Changing an antibody against an HTH LytTR-type domain-containing protein

The target is the HTH LytTR-type domain-containing protein of Intestinibaculum porci: MMKIIDMNQMKEIKLEKHEIIYTESYLNTLHIYTAKAHYTIKGHLPAFCEQASLVRVHESYAINLRYLYDFDNHDVFLLNYDVRLPIGITYRTTFQDAYKHYFEE

The starting antibody Fv, numbered sequentially along each chain, is: VH: QVQLQQSGAELVKPGASVKLSCKASGYTFAKYIMNWVRQRPEQGLEWIGWILQIVGLTQYNEKFKGKATLTTDTSSSTAYMQLSRLTSEDSAVYFCARTMGFTEGPYWGQGTLVTVSA VL: DIVMTQSPATLSVTPGDRVSLSCRASQSISNYLHWYQQKSHESPRLLIKYASTLLSGIPSRFSGSGSGSDFTLSINSVEPEDVGVYYCQNGLTLSLTFGAGTKLELK

This is the structural model for those sequences.
Amino acid sequence: MMKIIDMNQMKEIKLEKHEIIYTESYLNTLHIYTAKAHYTIKGHLPAFCEQASLVRVHESYAINLRYLYDFDNHDVFLLNYDVRLPIGITYRTTFQDAYKHYFEE
Amino acid sequence: QVQLQQSGAELVKPGASVKLSCKASGYTFAKYIMNWVRQRPEQGLEWIGWILQIVGLTQYNEKFKGKATLTTDTSSSTAYMQLSRLTSEDSAVYFCARTMGFTEGPYWGQGTLVTVSA
Amino acid sequence: DIVMTQSPATLSVTPGDRVSLSCRASQSISNYLHWYQQKSHESPRLLIKYASTLLSGIPSRFSGSGSGSDFTLSINSVEPEDVGVYYCQNGLTLSLTFGAGTKLELK
């Protein structure tokens, strides 16, 4: 259970970590995408990833491995909408280690 | 080793329902997509749908909506497909397949023959 | 919905022949195209993933090429054991959309 303040509604929202599909960082905001809604908060992606148990794949993107269905050398593919997000060069090892750990559990 | 063991052959009458099973072993069942595929005699492979337990999602081929229902039982690592209102057109071999992430796999079950006969 | 079209429907060959099997997607699927072999009374077997990557244990006489919407599976020198049906499958989406298959048979 996480509490966030959605900038669009200007109110506190209770959010379960498992509902988050991915998060995008843009300027000083984080765009949180779930199956039900898109939320916008002020925040810093590395800190939010730690709090939300997300995996960084790019300087601007973090994903929830529960929604990962495939990837290649360049992109991760997430459930719902054929969402494709780039894998940053400096995040490849981090992503691969997290992927192996998650699916080996 | 990853294995998918499917239930035995079914002989059923038109109008009946049947529930096919696919028991998985060798991996964390809930974290992987399970697909179902039909192959009618002398015909190609038809995708029916998939289910992913950990996020509670399914997707069906539109042709099979209302015909097929996919469920799982995580405690027994078993995927199920119920086929309803069977007709002779439903006589086929039905496969389950784990296909997420081709780094290991894909893995296919051995198939279950369903014969619908008056 | 992406439609996969395979040609020819049947290919009759002599051992040692070089053969090519065609697969066309109704829209671009980049390199997300997989090739399966199915022998009589068996489950499908993946041969090639991502258009050109040969799976471990698959003979080197098999190769794949293409990108976008046009793909080819090649067998450099057909062996009698290669008899079966070959399916291309769209790997861009979660649906396992298969082509109708190409039956490879010996003359």
């Amino acid at each position: 259970m996480m509490k966030i303040i959605d900038m669009n509604q200007m109110k506190e929202i209770k959010l379960e970590k498992h509902e988050i599909i991915y998060t995008e960082s843009y300027l000083n905001t984080l765009h949180i995408y779930t199956a039900k809604a898109h939320y916008t908060i002020k925040g810093h992606l590395p800190a939010f990833c730690e709090q939300a148990s997300l995996v960084r794949v790019h300087e601007s993107y973090a994903i929830n491995l529960r929604y990962l269905y495939d990837f290649d050398n360049h992109d991760v593919f997430l459930l719902n909408y054929d969402v494709r997000l780039p894998i940053g060069i400096t995040y490849r090892t981090t992503f691969q280690d997290a992927y192996k750990h998650y699916f080996e559990e | 080793q990853v294995q998918l063991q499917q239930s035995g052959a079914e002989l059923v009458k038109p109008g009946a329902s049947v529930k096919l099973s696919c028991k998985a072993s060798g991996y964390t069942f809930a974290k992987y997509i399970m697909n179902w595929v039909r192959q009618r005699p002398e015909q190609g492979l038809e995708w029916i749908g998939w289910i992913l337990q950990i996020v509670g999602l399914t997707q069906y081929n539109e042709k099979f909506k209302g015909k097929a229902t996919l469920t799982t039982d995580t405690s027994s690592s078993t995927a199920y497909m119920q086929l309803s209102r069977l007709t002779s057109e439903d006589s086929a071999v039905y496969f389950c397949a784990r296909t997420m992430g081709f780094t290991e796999g894909p893995y296919w079950g051995q198939g279950t023959l369903v014969t619908v006969s008056a | 919905d992406i439609v996969m079209t395979q040609s020819p429907a049947t290919l009759s060959v002599t051992p040692g022949d070089r053969v090519s099997l065609s697969c066309r997607a109704s829209q671009s699927i980049s390199n997300y195209l997989h090739w399966y072999q199915q022998k009589s009374h068996e489950s499908p077997r993946l041969l090639i993933k991502y258009a050109s990557t040969l799976l471990s244990g698959i003979p080197s006489r098999f190769s794949g090429s293409g990108s976008g919407s046009d793909f080819t599976l090649s067998i450099n020198s057909v062996e009698p054991e290669d008899v079966g049906v070959y399916y291309c499958q769209n790997g861009l989406t979660l649906s396992l959309t298969f082509g109708a298959g190409t039956k490879l048979e010996l003359k």

All structures and binding changes here are computed predictions, unconfirmed by measurement.

Heavy-chain Thr28 hydrogen-bonds to target Glu105's backbone, while heavy-chain Ile33 and light-chain Thr93 graze target Tyr69. Do heavy-chain Thr28Leu and Ile33Phe with light-chain Thr93Phe leave predicted binding unchanged?

Result: No, it drops sharply. No reliable pose emerges to show why. The starting design remains the parent sequence, meaning the best so far, on which each mutant is built.

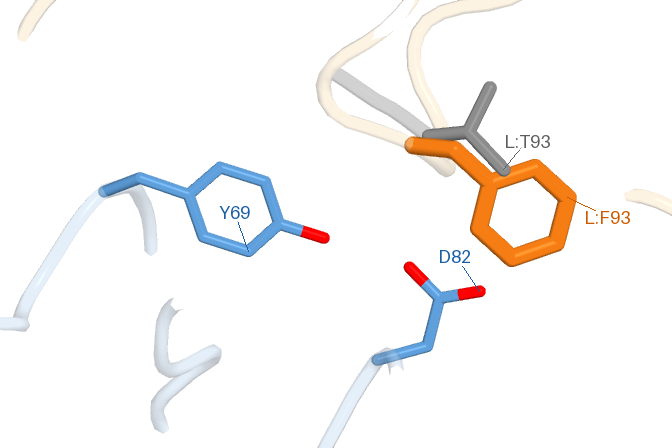
Light-chain Thr93Phe on the parent's pose near target Tyr69 and Asp82, with the old side chain gray, the new orange and target residues blue. These views use one predicted model apiece and draw its polar contacts as dashes; the description keeps to bonds found in a majority of the models.

Heavy-chain Lys31 contacts target Tyr102 and salt-bridges target Glu105; heavy-chain Ile33 barely reaches the target, and Met100 has no steady contact. With heavy-chain Lys31Asn, Ile33Tyr and Met100Val, is the mutant predicted to bind less or more avidly than the parent sequence?

Result: Far less avidly. Its placement is uncertain, though losing the salt bridge may contribute.

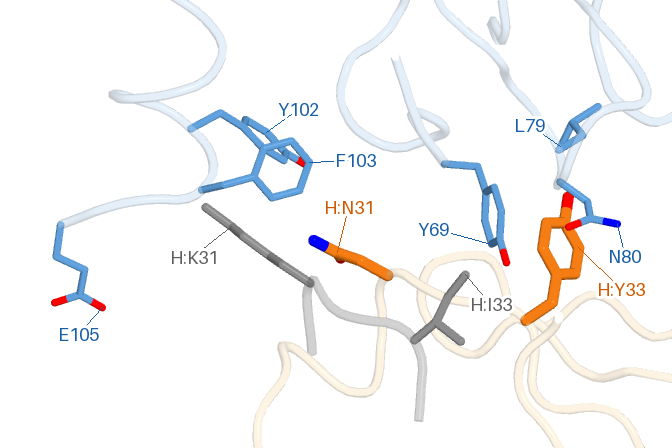
Heavy-chain Lys31Asn and Ile33Tyr near target Tyr69, Tyr102 and Glu105.

Heavy-chain Gly101 grazes target Tyr69 and Asp70, and light-chain Tyr50 hydrogen-bonds to that aspartate. Is heavy-chain Gly101Asp with light-chain Tyr50His predicted to be affinity-enhancing, affinity-reducing or affinity-neutral?

Result: Strongly affinity-reducing, without a trustworthy pose. The new carboxylate might repel target Asp70.

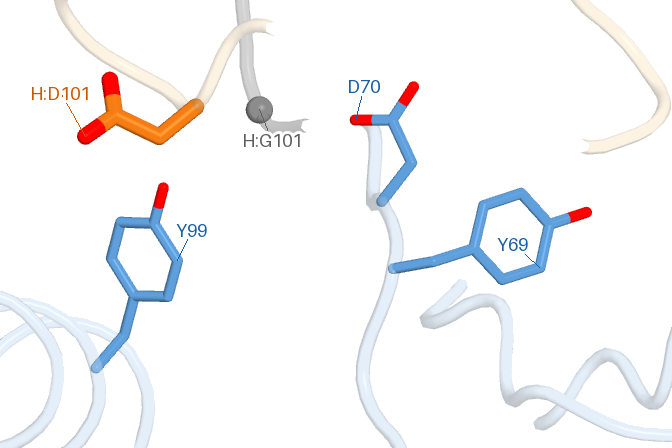
Heavy-chain Gly101Asp on the parent's pose near target Tyr69 and Asp70.

Heavy-chain Lys31 pairs with target Glu105, heavy-chain Leu57 brushes target Asn80, and light-chain Tyr32 contacts target Asp72 and Phe77. How is predicted binding affected by heavy-chain Lys31Ile and Leu57Asp with light-chain Tyr32Gly?

Result: Very negatively. The mutant cannot be placed reliably; removing two contacting side chains at once plausibly hurts.

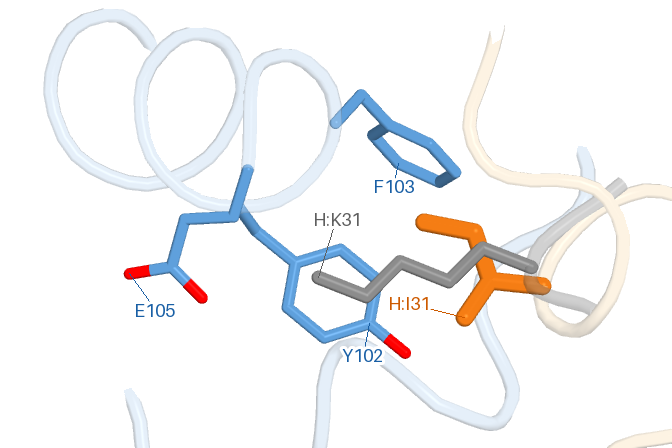
Heavy-chain Lys31Ile on the parent's pose near target Tyr102 and Glu105.

How does heavy-chain Lys31His alone, replacing the lysine against target Tyr102 and Glu105, look for predicted binding?

Result: Poor; it deteriorates greatly, and no dependable pose forms. Shorter and mostly uncharged, histidine probably cannot match lysine's reach and charge.

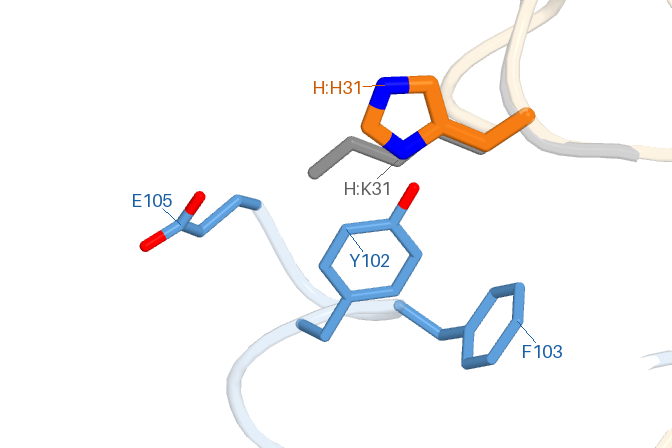
Heavy-chain Lys31His on the parent's pose near target Tyr102 and Glu105.

Heavy-chain Val55 rests against target Arg66 and Tyr67. Does heavy-chain Val55Arg leave predicted binding unchanged?

Result: No, it falls steeply, with no credible pose. Arginine may be too large here, and its charge could also repel target Arg66.

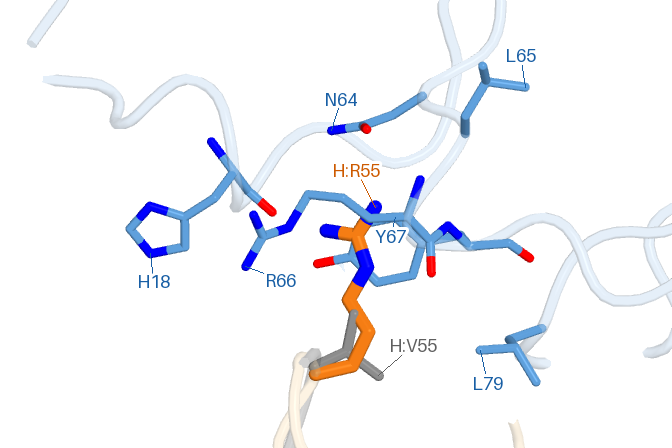
Heavy-chain Val55Arg on the parent's pose near target Arg66 and Tyr67.

Heavy-chain Tyr32 holds target Phe103, while heavy-chain Gly101 and light-chain Tyr50 adjoin target Asp70. Are heavy-chain Tyr32Ser and Gly101Tyr with light-chain Tyr50Arg predicted to make the antibody bind less or more avidly?

Result: Less avidly. The new tyrosine packs against target Tyr69 and Asp70, and the arginine salt-bridges that aspartate. However, the serine lets go of target Phe103 and the pose shifts, shedding other contacts, which apparently outweighs the gains.

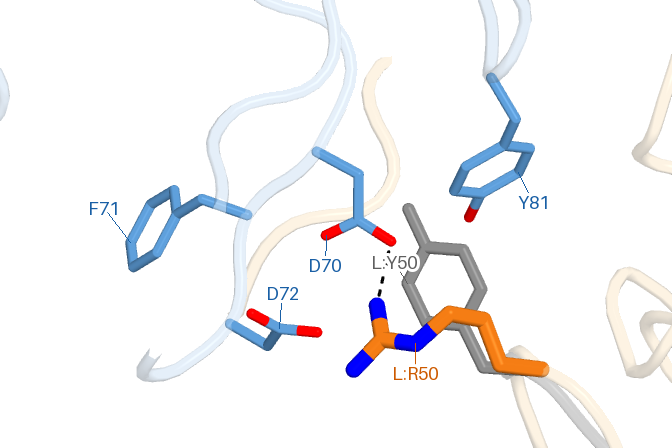
Light-chain Tyr50Arg near target Asp70 and Tyr81, with the parent laid onto the new pose.

Heavy-chain Gly101 only skims target Tyr69 and Asp70. Is heavy-chain Gly101Ile predicted to enhance affinity, reduce it or be neutral?

Result: It enhances affinity, and this mutant becomes the parent sequence. The isoleucine makes no steady target contact, though light-chain Tyr50 now packs against target Asp70. The benefit may be indirect, perhaps through a stiffer loop.

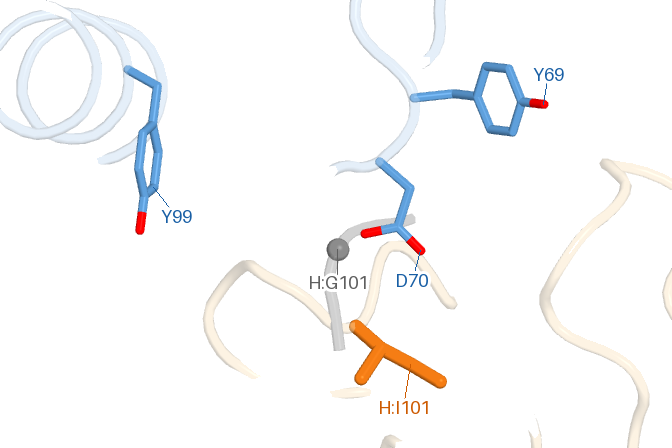
Heavy-chain Gly101Ile near target Tyr69, Asp70 and Tyr99.

Light-chain Tyr32 contacts target Asp72 and Phe77, and light-chain Leu94 lies against target Tyr69 and Leu79. How do light-chain Tyr32Asp and Leu94Ile affect predicted binding?

Result: They don't, really, so the parent stays. Isoleucine keeps leucine's contacts. The aspartate loses tyrosine's and sits near the like-charged target Asp70; the contacts do not explain why this is tolerated.

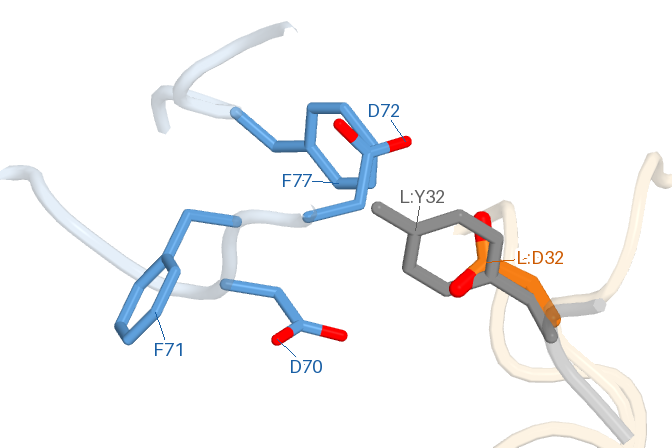
Light-chain Tyr32Asp near target Asp70, Asp72 and Phe77.

Heavy-chain Lys31 binds target Tyr102 and Glu105, while heavy-chain Leu52 grazes target Arg66 and heavy-chain Val55 packs against it. How do heavy-chain Lys31Phe, Leu52Lys and Val55Tyr look for predicted binding?

Result: Very poor, with no settled pose. The lost salt bridge, or added charge and bulk beside target Arg66, could be responsible.

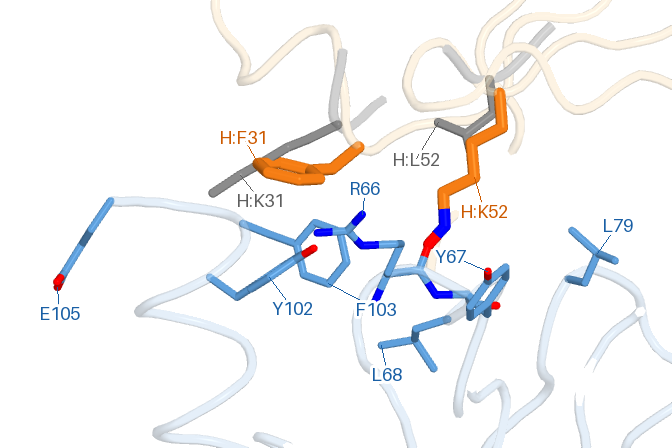
Heavy-chain Lys31Phe and Leu52Lys near target Arg66, Leu79, Tyr102 and Glu105.

Heavy-chain Leu52 hardly reaches target Arg66 and Leu79, light-chain Tyr50 bonds to target Asp70, and light-chain Leu94 contacts target Tyr69 and Leu79. Does heavy-chain Leu52Trp with light-chain Tyr50Leu and Leu94Asp leave predicted binding unchanged?

Result: No, it goes up, and all three changes enter the parent sequence. In a shifted pose, the tryptophan covers target Tyr67, Leu68, Tyr69 and Leu79, the new leucine meets target Tyr81, and the aspartate has no steady contact. A broad ring plausibly suits that hydrophobic patch, though its contribution is not isolated.

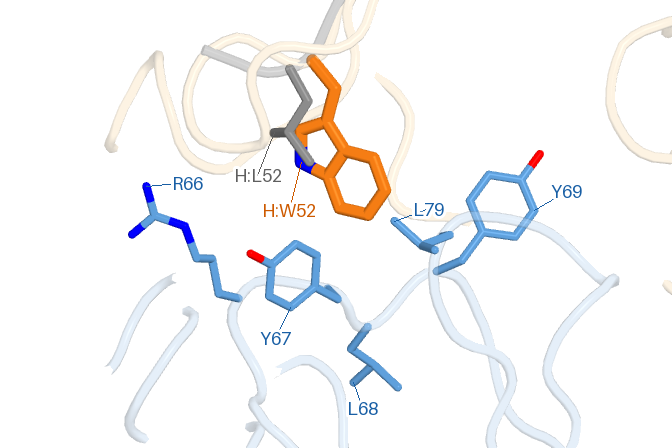
Heavy-chain Leu52Trp near target Tyr67, Leu68, Tyr69 and Leu79.

Heavy-chain Phe102 now nestles among target Leu68, Tyr69, Asp70, Phe71, Tyr99 and Phe103, while heavy-chain Thr103 has no steady partner. With heavy-chain Phe102Trp and Thr103Glu, is the mutant expected to bind less or more avidly than its parent?

Result: About equally avidly, so the parent stays. Tryptophan keeps those contacts and hydrogen-bonds to target Tyr69's backbone, while glutamate grazes target Tyr99. The site seems to accept a larger ring.

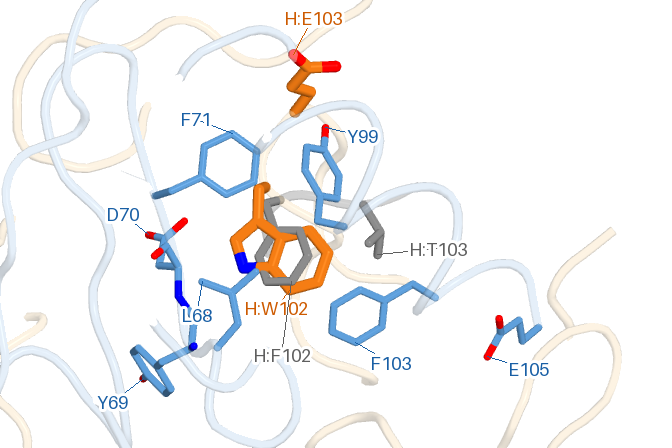
Heavy-chain Phe102Trp and Thr103Glu near target Tyr69, Phe71, Tyr99 and Phe103.

Light-chain Leu50 leans on target Tyr81. Is light-chain Leu50Asn, with heavy-chain Phe102Leu in that same aromatic site and Thr103Lys beside it, predicted to be affinity-enhancing, affinity-reducing or affinity-neutral?

Result: Affinity-reducing. The new leucine reaches only target Phe71 and Tyr99, the lysine finds no partner, and the asparagine still meets target Tyr81. Light-chain Lys49 loses its hydrogen bond to target Phe71's backbone. Poorer filling of the site may contribute.

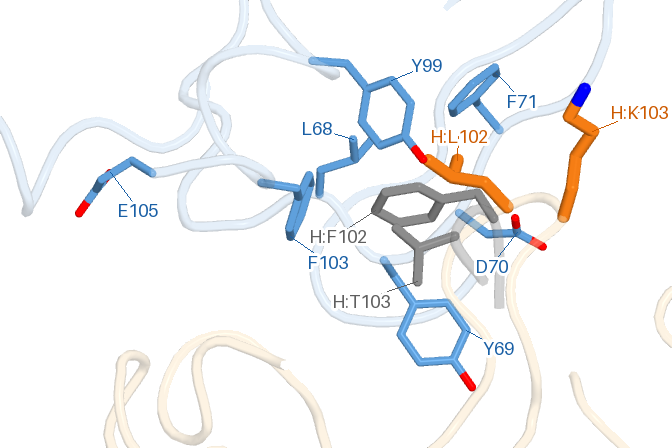
Heavy-chain Phe102Leu and Thr103Lys near target Phe71, Tyr99 and Phe103.

Heavy-chain Val55 contacts target Tyr67, heavy-chain Leu57 skims target Leu79, and light-chain Thr93 meets target Asn80. How is predicted binding affected by heavy-chain Val55Phe and Leu57Phe with light-chain Thr93Tyr?

Result: Very negatively. No convincing pose remains, perhaps because the added rings crowd the interface.

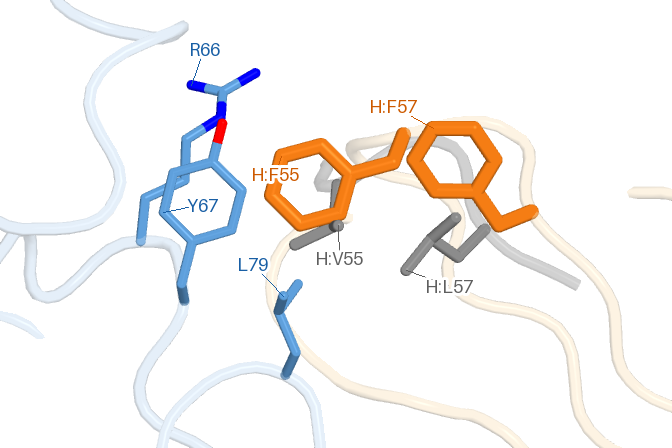
Heavy-chain Val55Phe and Leu57Phe on the parent's pose near target Tyr67 and Leu79.

Heavy-chain Phe102 fills the site around target Phe71, and light-chain Gly91 brushes target Tyr81. How does heavy-chain Phe102Ile with light-chain Gly91Asn look for predicted binding?

Result: Unremarkable, with little change, and the parent stays. Isoleucine keeps most of the ring's contacts, and asparagine packs against target Tyr81. Coverage may matter more here than aromaticity.

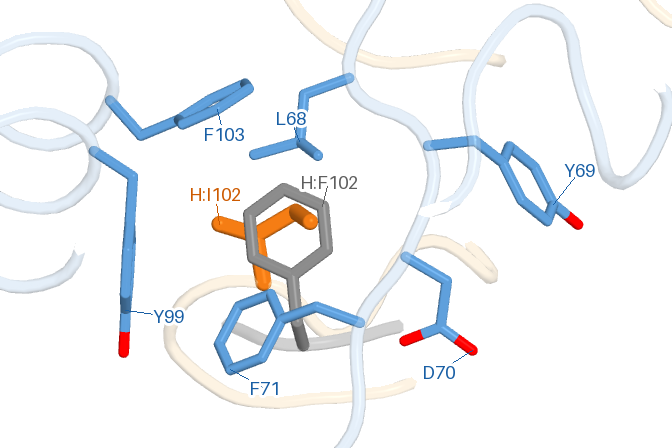
Heavy-chain Phe102Ile near target Leu68, Phe71, Tyr99 and Phe103.

Heavy-chain Ile54 packs against target Arg66 and bonds to it through its backbone, heavy-chain Val55 meets target Tyr67, and heavy-chain Thr103 lacks steady contact. Do heavy-chain Ile54Tyr, Val55Met and Thr103Tyr leave predicted binding unchanged?

Result: No, it declines sharply and the pose is unresolved. Enlarging heavy-chain Val55 again accompanies a loss, suggesting limited room.

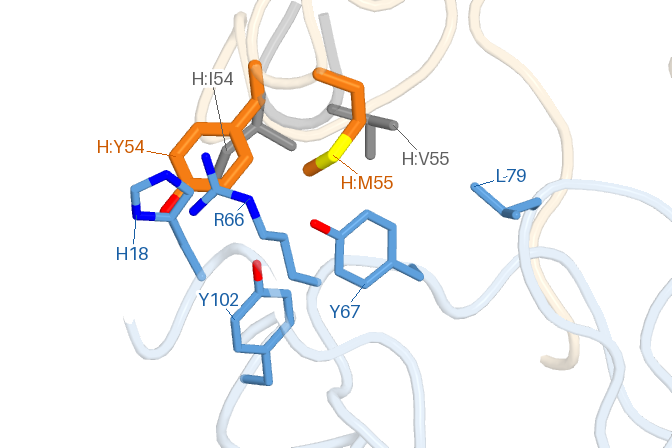
Heavy-chain Ile54Tyr and Val55Met on the parent's pose near target Arg66 and Tyr67.

Light-chain Thr93 packs against target Asn80, and light-chain Leu96 has no steady target contact. With light-chain Thr93Ser and Leu96His, is the mutant predicted to bind less or more avidly?

Result: More avidly, and it becomes the parent sequence. Serine only grazes target Asn80, and histidine target Tyr69. Heavy-chain contacts rearrange, with Lys31 gaining target Phe103 and Ile101 gaining target Phe71 while others lapse, so the gain may be indirect.

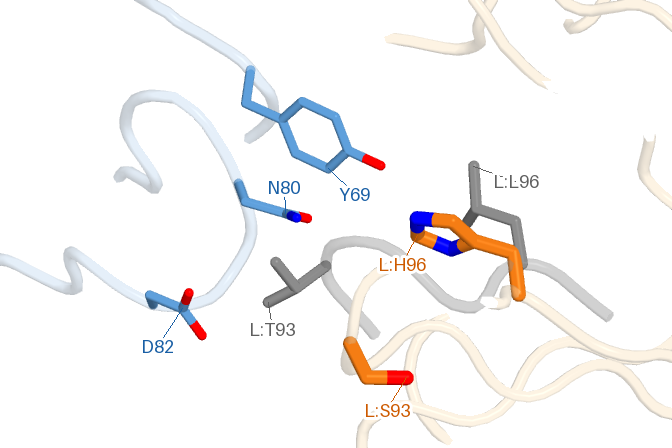
Light-chain Thr93Ser and Leu96His near target Tyr69 and Asn80.

Heavy-chain Thr28 skims target Phe103 and Glu105, heavy-chain Trp52 covers the patch around target Tyr67, and light-chain Tyr32 meets target Tyr81. Are heavy-chain Thr28Lys and Trp52Leu with light-chain Tyr32Leu predicted to be affinity-enhancing, affinity-reducing or affinity-neutral?

Result: Strongly affinity-reducing. The lysine bonds to target Glu105's backbone and the light-chain leucine contacts target Phe77 and Tyr81, but heavy-chain Leu52 merely grazes target Arg66. Uncovering the hydrophobic patch is the likeliest cost, despite new light-chain hydrogen bonds to target Asn80 and Arg84.

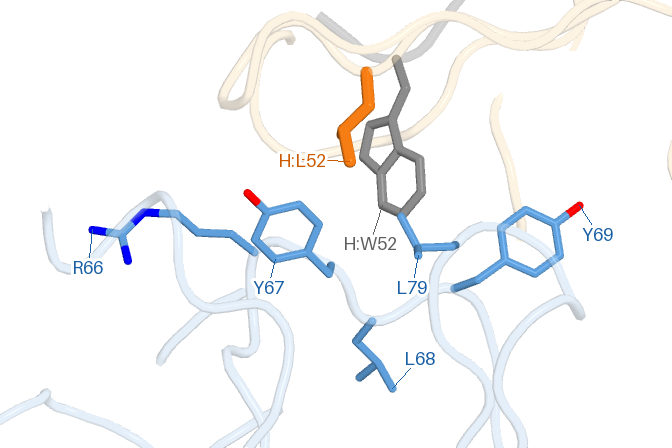
Heavy-chain Trp52Leu near target Arg66, Tyr67, Tyr69 and Leu79.

The best design carries heavy-chain Leu52Trp and Gly101Ile with light-chain Tyr50Leu, Thr93Ser, Leu94Asp and Leu96His. It is predicted to bind far better than the start, with a confidently modelled interface: VH: QVQLQQSGAELVKPGASVKLSCKASGYTFAKYIMNWVRQRPEQGLEWIGWIWQIVGLTQYNEKFKGKATLTTDTSSSTAYMQLSRLTSEDSAVYFCARTMIFTEGPYWGQGTLVTVSA VL: DIVMTQSPATLSVTPGDRVSLSCRASQSISNYLHWYQQKSHESPRLLIKLASTLLSGIPSRFSGSGSGSDFTLSINSVEPEDVGVYYCQNGLSDSHTFGAGTKLELK

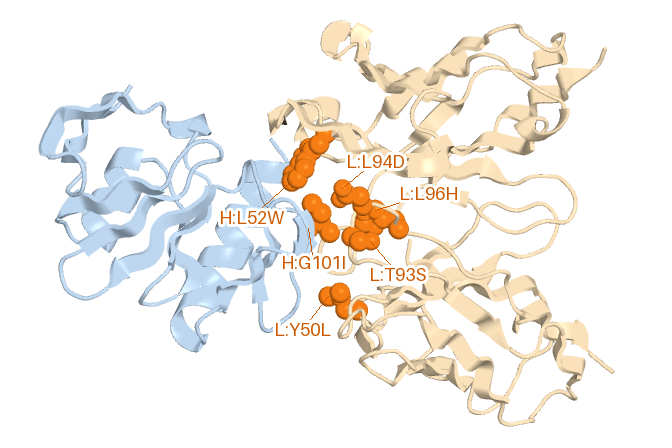
The final complex, with the target pale blue, the antibody pale orange and changed side chains as orange spheres.

The predictions favor hydrophobic coverage of this target: tryptophan at heavy-chain 52 over target Tyr67, Leu68, Tyr69 and Leu79, and isoleucine at heavy-chain 101 against target Phe71, Tyr99 and Phe103. Heavy-chain 102 suits phenylalanine, with tryptophan or isoleucine tolerated in the combinations tried. They also favor keeping heavy-chain Lys31 and Tyr32 against target Tyr102 and Phe103, and compact heavy-chain Ile54 and Val55 beside target Arg66. Light-chain Tyr32, His34 and Leu50 surround target Tyr81, while light-chain Lys49 salt-bridges target Asp70.

Single changes argue against replacing heavy-chain Lys31 or putting arginine at heavy-chain 55. Combined changes suggest, less firmly, avoiding other large residues at heavy-chain 55, leucine at heavy-chain 52 or 102, aspartate at heavy-chain 101, and aromatic rings at light-chain 93.